How does a binder hold a surface that mixes charged side chains, hydrophobic residues and exposed backbone? This site on an antibiotic biosynthesis monooxygenase from Alphaproteobacteria presents all three, across helices, loops and a strand. Our binder is a 119-residue nanobody. Every structure and effect described here comes from computation, not measurement.

Target sequence: MYGLIGKITAVAGKSDELASILVEGTKNMPGCVSYTIAKCTEESDLLWITEVWLDKSNHEASLQLPAVQAAIGKGRPLIAGMERVATTNPVE

Starting nanobody: EVQLVESGGGVVQPGGSLRLSCAASGSVTSDNDMYWYRQAAGIERELIATIFDDGGTRYVDSVKGRFTISRDNSENTMYLQMNSLRAEDTGLYYCAALVIDPSDIAFYWGQGTLVTVSS

Numbering is sequential along each chain rather than by an antibody scheme. All mutations are in the nanobody, and each variant is built on and compared with the current lead, the best design so far.

## Variant 1: D33->E

Does D33->E harm or help the complex?

Result: It is predicted to do serious harm. In CDR1, D33 forms a salt bridge with the target's helical R76. Glutamate keeps the charge but adds a methylene, and no reliable binding arrangement emerges. Matching the charge is apparently not enough.

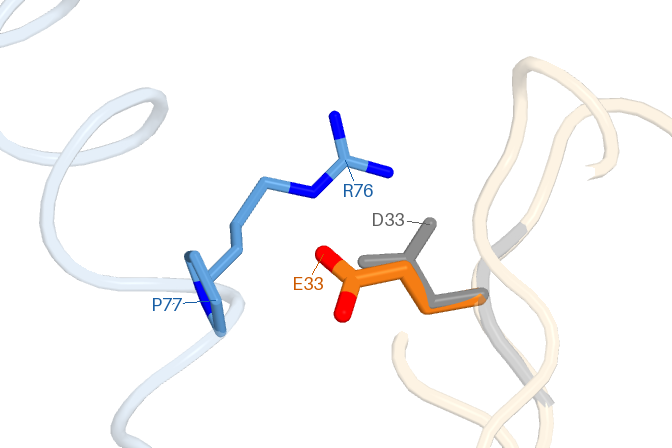
D33->E overlaid on the earlier pose near target R76 and P77, with the old side chain gray, the new one orange and target residues blue. In every panel, a dashed line is a polar contact in that particular model; a bond that most other predictions lack is treated as absent in the text.

## Variant 2: D33->Q

Does D33->Q make a weaker or stronger partner?

Result: Stronger, by prediction, and it becomes the current lead. Glutamine gives up the salt bridge, instead lying against target R76 and hydrogen-bonding to its backbone. The nanobody's Y35 also gains a hydrogen bond to the backbone of target I79, and its L98 meets that same residue. Unlike a carboxylate, an amide can donate hydrogen bonds, which may explain the advantage.

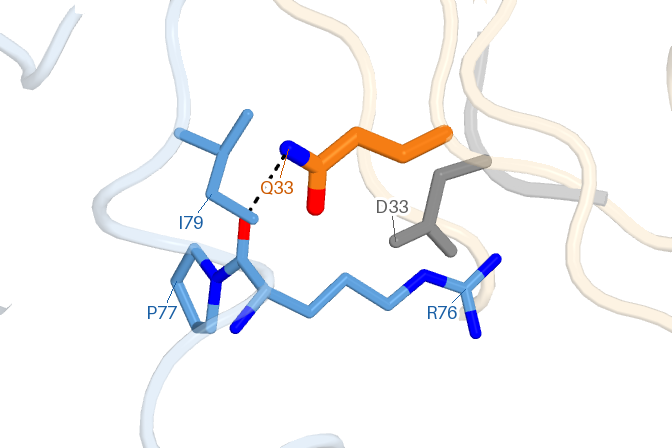
D33->Q beside target R76, P77 and I79.

## Variant 3: I105->M

How does I105->M affect the favorability of binding?

Result: Predicted favorability goes down. In CDR3, I105 spans the target's helical L63 and I72 and its strand residue M82. Methionine retains only M82, suggesting that a flexible, unbranched chain fits this patch less well.

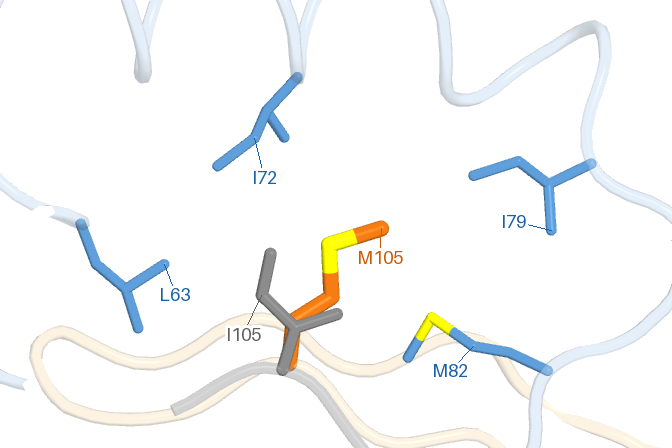
I105->M among target L63, I72, I79 and M82.

## Variant 4: L98->Q

What is the binding outcome of L98->Q?

Result: Severely impaired binding is predicted. L98, in CDR3, rests against target I79, whereas the glutamine variant cannot be placed with confidence. A polar amide probably makes a poor neighbor for that hydrocarbon side chain.

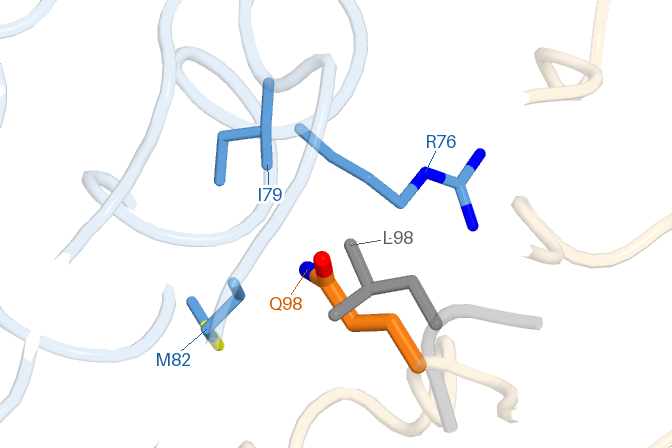
L98->Q near target R76, I79 and M82.

## Variant 5: L98->D

Up, down or flat: where does L98->D take binding?

Result: Far down in the prediction. Leucine's contact with target I79 again gives way to an uncertain complex. Although target R76 is nearby, stripping water from aspartate likely costs more than any attraction repays.

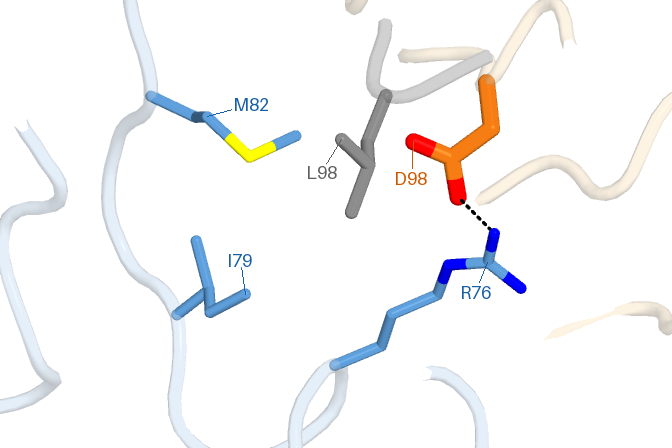
L98->D near target R76, I79 and M82.

## Variant 6: D53->H and S103->R

Would ordering D53->H with S103->R give us a better binder?

Result: Yes, a better one is expected, and both mutations join the current lead. In CDR2, H53 trades aspartate's salt bridge with target R76 for packing against it. In CDR3, S103 only grazes target E60 and L63, while R103 settles against E60, an oppositely charged partner. The mutations arrive together, so neither can claim the gain.

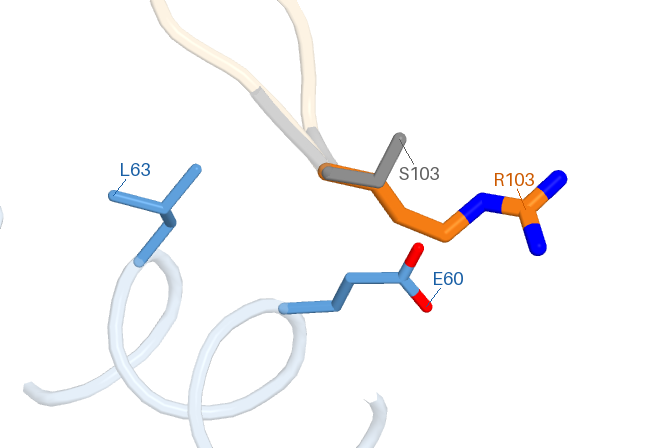
S103->R beside target E60 and L63.

## Variant 7: I105->E

Is I105->E harmful or helpful to the complex?

Result: Very harmful, as modelled. Isoleucine nestles among target L63, I72 and M82, but glutamate yields no convincing complex. Burying a charge among those nonpolar side chains is the likely problem.

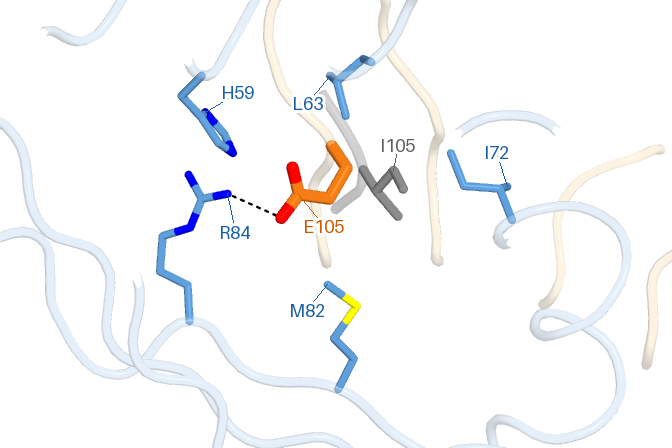
I105->E among target H59, L63, I72, M82 and R84.

## Variant 8: F107->K

Is the F107->K variant a weaker or stronger partner?

Result: Much weaker, the prediction suggests. F107, in CDR3, covers the target strand at A80, G81 and M82. With lysine, the binding position becomes uncertain. Glycine leaves the strand's backbone exposed, which plausibly suits a flat ring better than a charged chain.

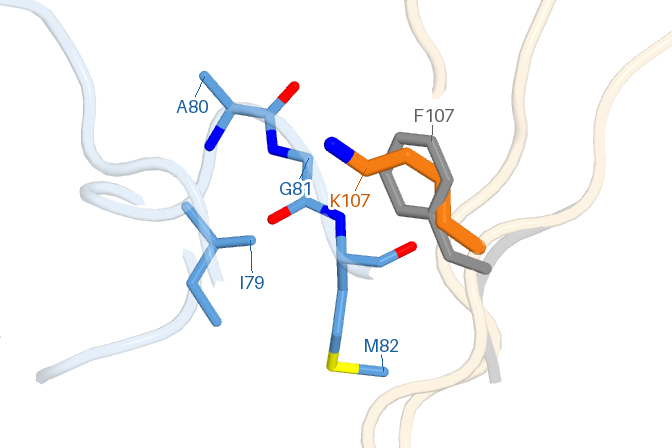
F107->K overlaid on the earlier pose near target A80, G81 and M82.

## Variant 9: R103->T and I105->L

How do R103->T and I105->L together affect the favorability of binding?

Result: Computed favorability falls sharply. T103 loses arginine's contact with target E60 and merely brushes L63. L105 keeps target M82 but lets go of L63 and I72, as methionine does. Isoleucine's shape may matter, though either mutation could drive the drop.

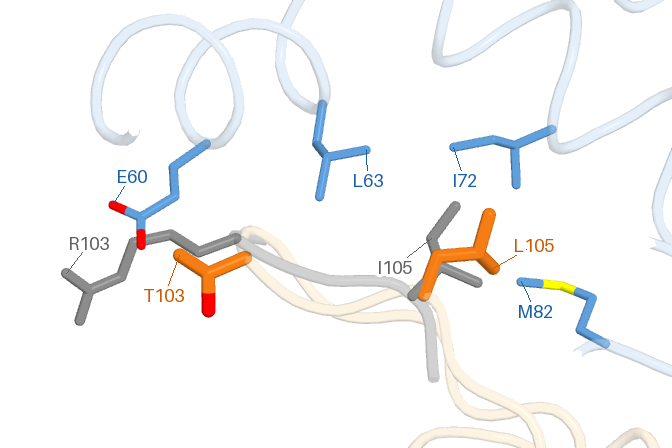
R103->T and I105->L with target E60, L63, I72 and M82.

## Variant 10: Q33->Y

What happens to binding with Q33->Y?

Result: Predicted binding is badly impaired. Glutamine both touches target R76 and bonds to its backbone, while tyrosine leaves no trustworthy arrangement. Its rigid ring may be too bulky to do the same job.

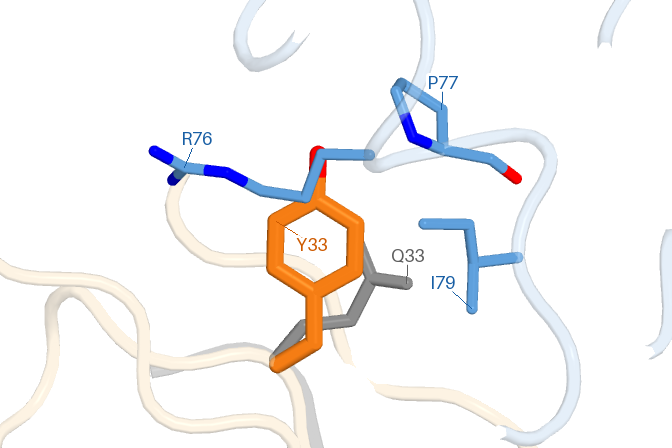
Q33->Y overlaid on the earlier pose near target R76, P77 and I79.

## Variant 11: D101->T

Does D101->T send binding up or down, or leave it flat?

Result: Up, as computed, so T101 joins the current lead. Both the old and new residues at this CDR3 position only skim target L63. The contacts do not explain the improvement.

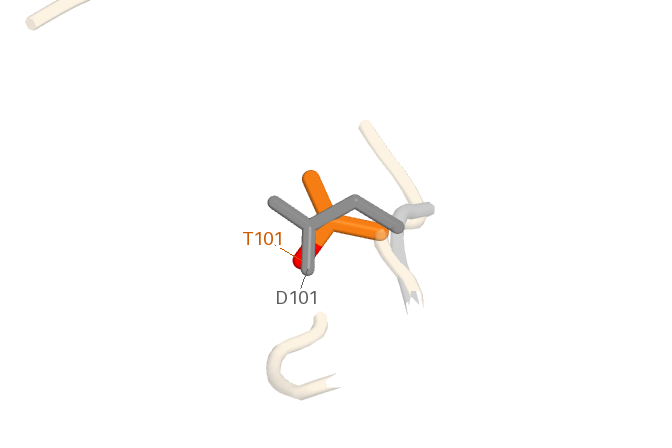
D101->T, with no target residue close enough to be drawn.

## Variant 12: Q33->D

Would ordering Q33->D improve on the current lead?

Result: No, a worse binder is expected. Aspartate restores the salt bridge with target R76, and the nanobody's D31 gains a backbone hydrogen bond to that arginine. However, glutamine's backbone bond disappears, nanobody Y35 and L98 lose their hold on target I79, and nanobody F107 leaves target A80. That wider network seems worth more than the charge pair.

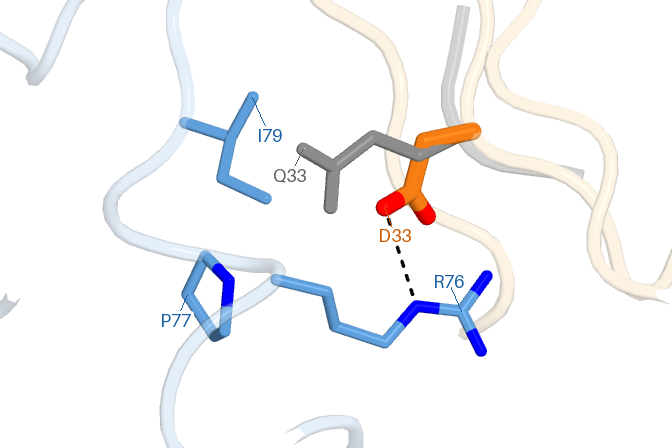
Q33->D beside target R76, P77 and I79.

## Variant 13: F107->Y

Does F107->Y help or harm the complex?

Result: The predicted harm is large. Tyrosine keeps the contacts with target A80, G81 and M82 and adds a hydrogen bond to A80's backbone, but nanobody R103 loses target E60. These changes hardly explain so steep a fall, though they show that an extra hydrogen bond guarantees nothing.

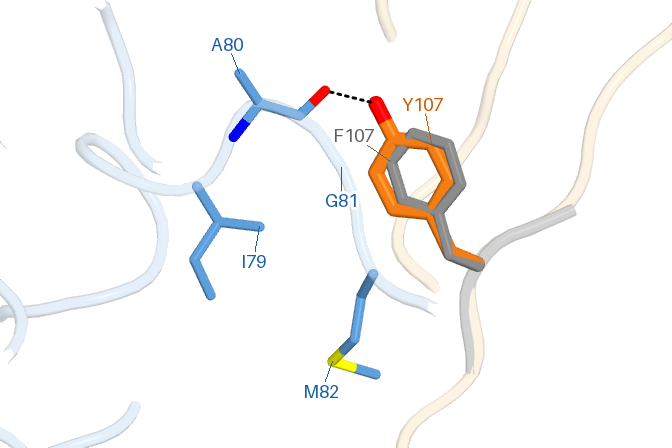
F107->Y beside target I79, A80, G81 and M82.

## Variant 14: F107->M

Does F107->M make a stronger or weaker partner?

Result: Weaker, as modelled. Methionine still reaches target G81 and M82 but misses A80. It stays nonpolar, yet apparently cannot match the ring's broad coverage.

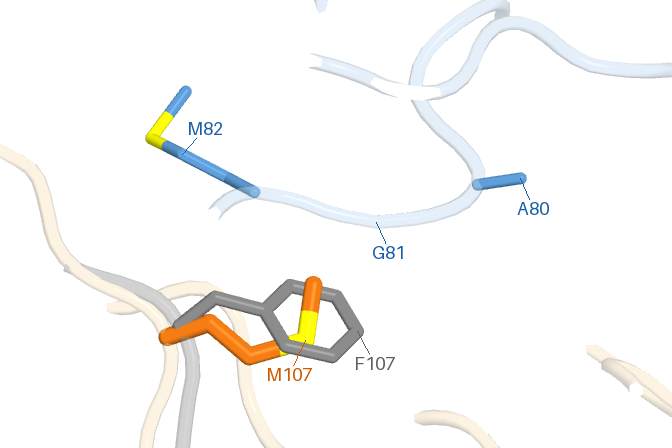
F107->M beside target A80, G81 and M82.

## Variant 15: F52->V and I105->Y

What do F52->V and I105->Y do to the favorability of binding?

Result: It drops steeply in the prediction. In the current lead, CDR2's F52 leans on target P77, and I105 meets target L63, I72 and M82. The double mutant has no dependable placement. Valine may be too small or tyrosine too large, but their effects cannot be separated.

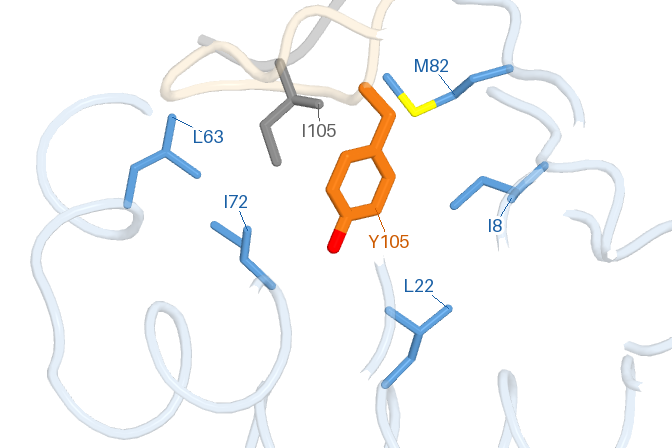
I105->Y overlaid on the earlier pose near target L63, I72 and M82.

## Variant 16: P102->L and D104->E

How does binding fare with P102->L and D104->E?

Result: Impaired binding is predicted. CDR3 loses P102's backbone hydrogen bond to target Q64 and D104's salt bridge with target R84, and the replacements make only glancing contact. Nanobody I100 picks up target I72, while nanobody R103 loses target E60. Removing proline's rigidity or lengthening the acid may reshape the loop.

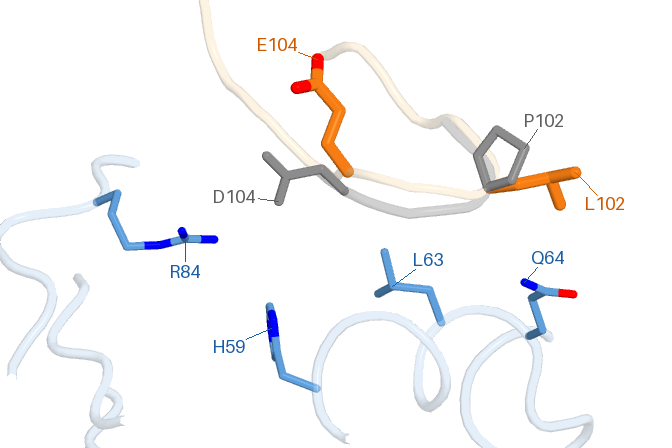
P102->L and D104->E with target H59, L63, Q64 and R84.

## Variant 17: F107->W

Is binding up, down or flat with F107->W?

Result: Far down, by prediction. Phenylalanine lies across target A80, G81 and M82, but tryptophan gives no credible complex. With tyrosine also faring poorly, exact ring size and chemistry seem to matter more than aromaticity alone.

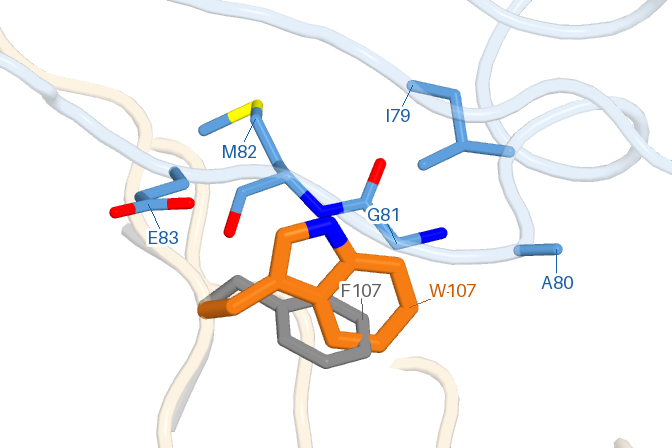
F107->W overlaid on the earlier pose near target A80, G81 and M82.

## The best design

Variant 11 ranks highest, carrying D33->Q, D53->H, D101->T and S103->R. It is predicted to bind far better than the start, with moderate confidence in the modelled interface.

Final nanobody: EVQLVESGGGVVQPGGSLRLSCAASGSVTSDNQMYWYRQAAGIERELIATIFHDGGTRYVDSVKGRFTISRDNSENTMYLQMNSLRAEDTGLYYCAALVITPRDIAFYWGQGTLVTVSS

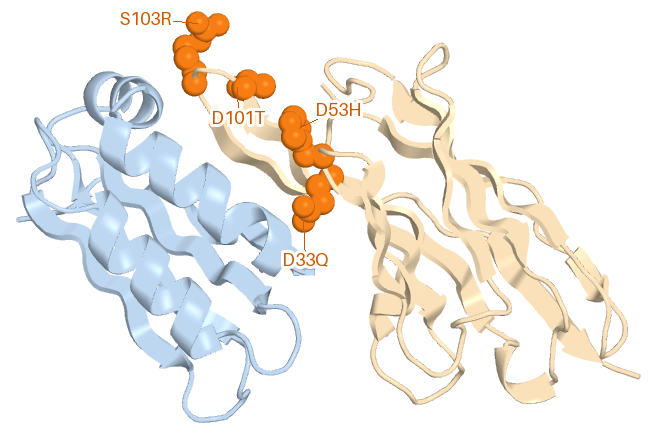
The final complex, with the target pale blue, the nanobody pale orange and side chains that differ from the start as orange spheres.

## What this target wants

The predictions favor closely fitted nonpolar side chains in CDR3: leucine at 98 against target R76, I79 and M82, isoleucine at 105 among target L63, I72 and M82, and phenylalanine at 107 over the target strand from A80 to M82.

Around these, they favor hydrogen bonds to the target's backbone, made by nanobody Q33, Y35 and Y37 to R76, I79 and A80 respectively. The best design also sets its F52 and H53 rings against target P77 and R76, and pairs its P102, R103 and D104 with target Q64, E60 and R84, although none of those positions is varied alone. Threonine is preferred to aspartate at nanobody position 101, for unclear reasons.

On the nanobody, the predictions argue against polar replacements at 98, charges at 105 or 107, and acids or a bulky ring at 33. Even conservative swaps at 105 and 107 lower predicted binding, so shape appears to count alongside hydrophobicity.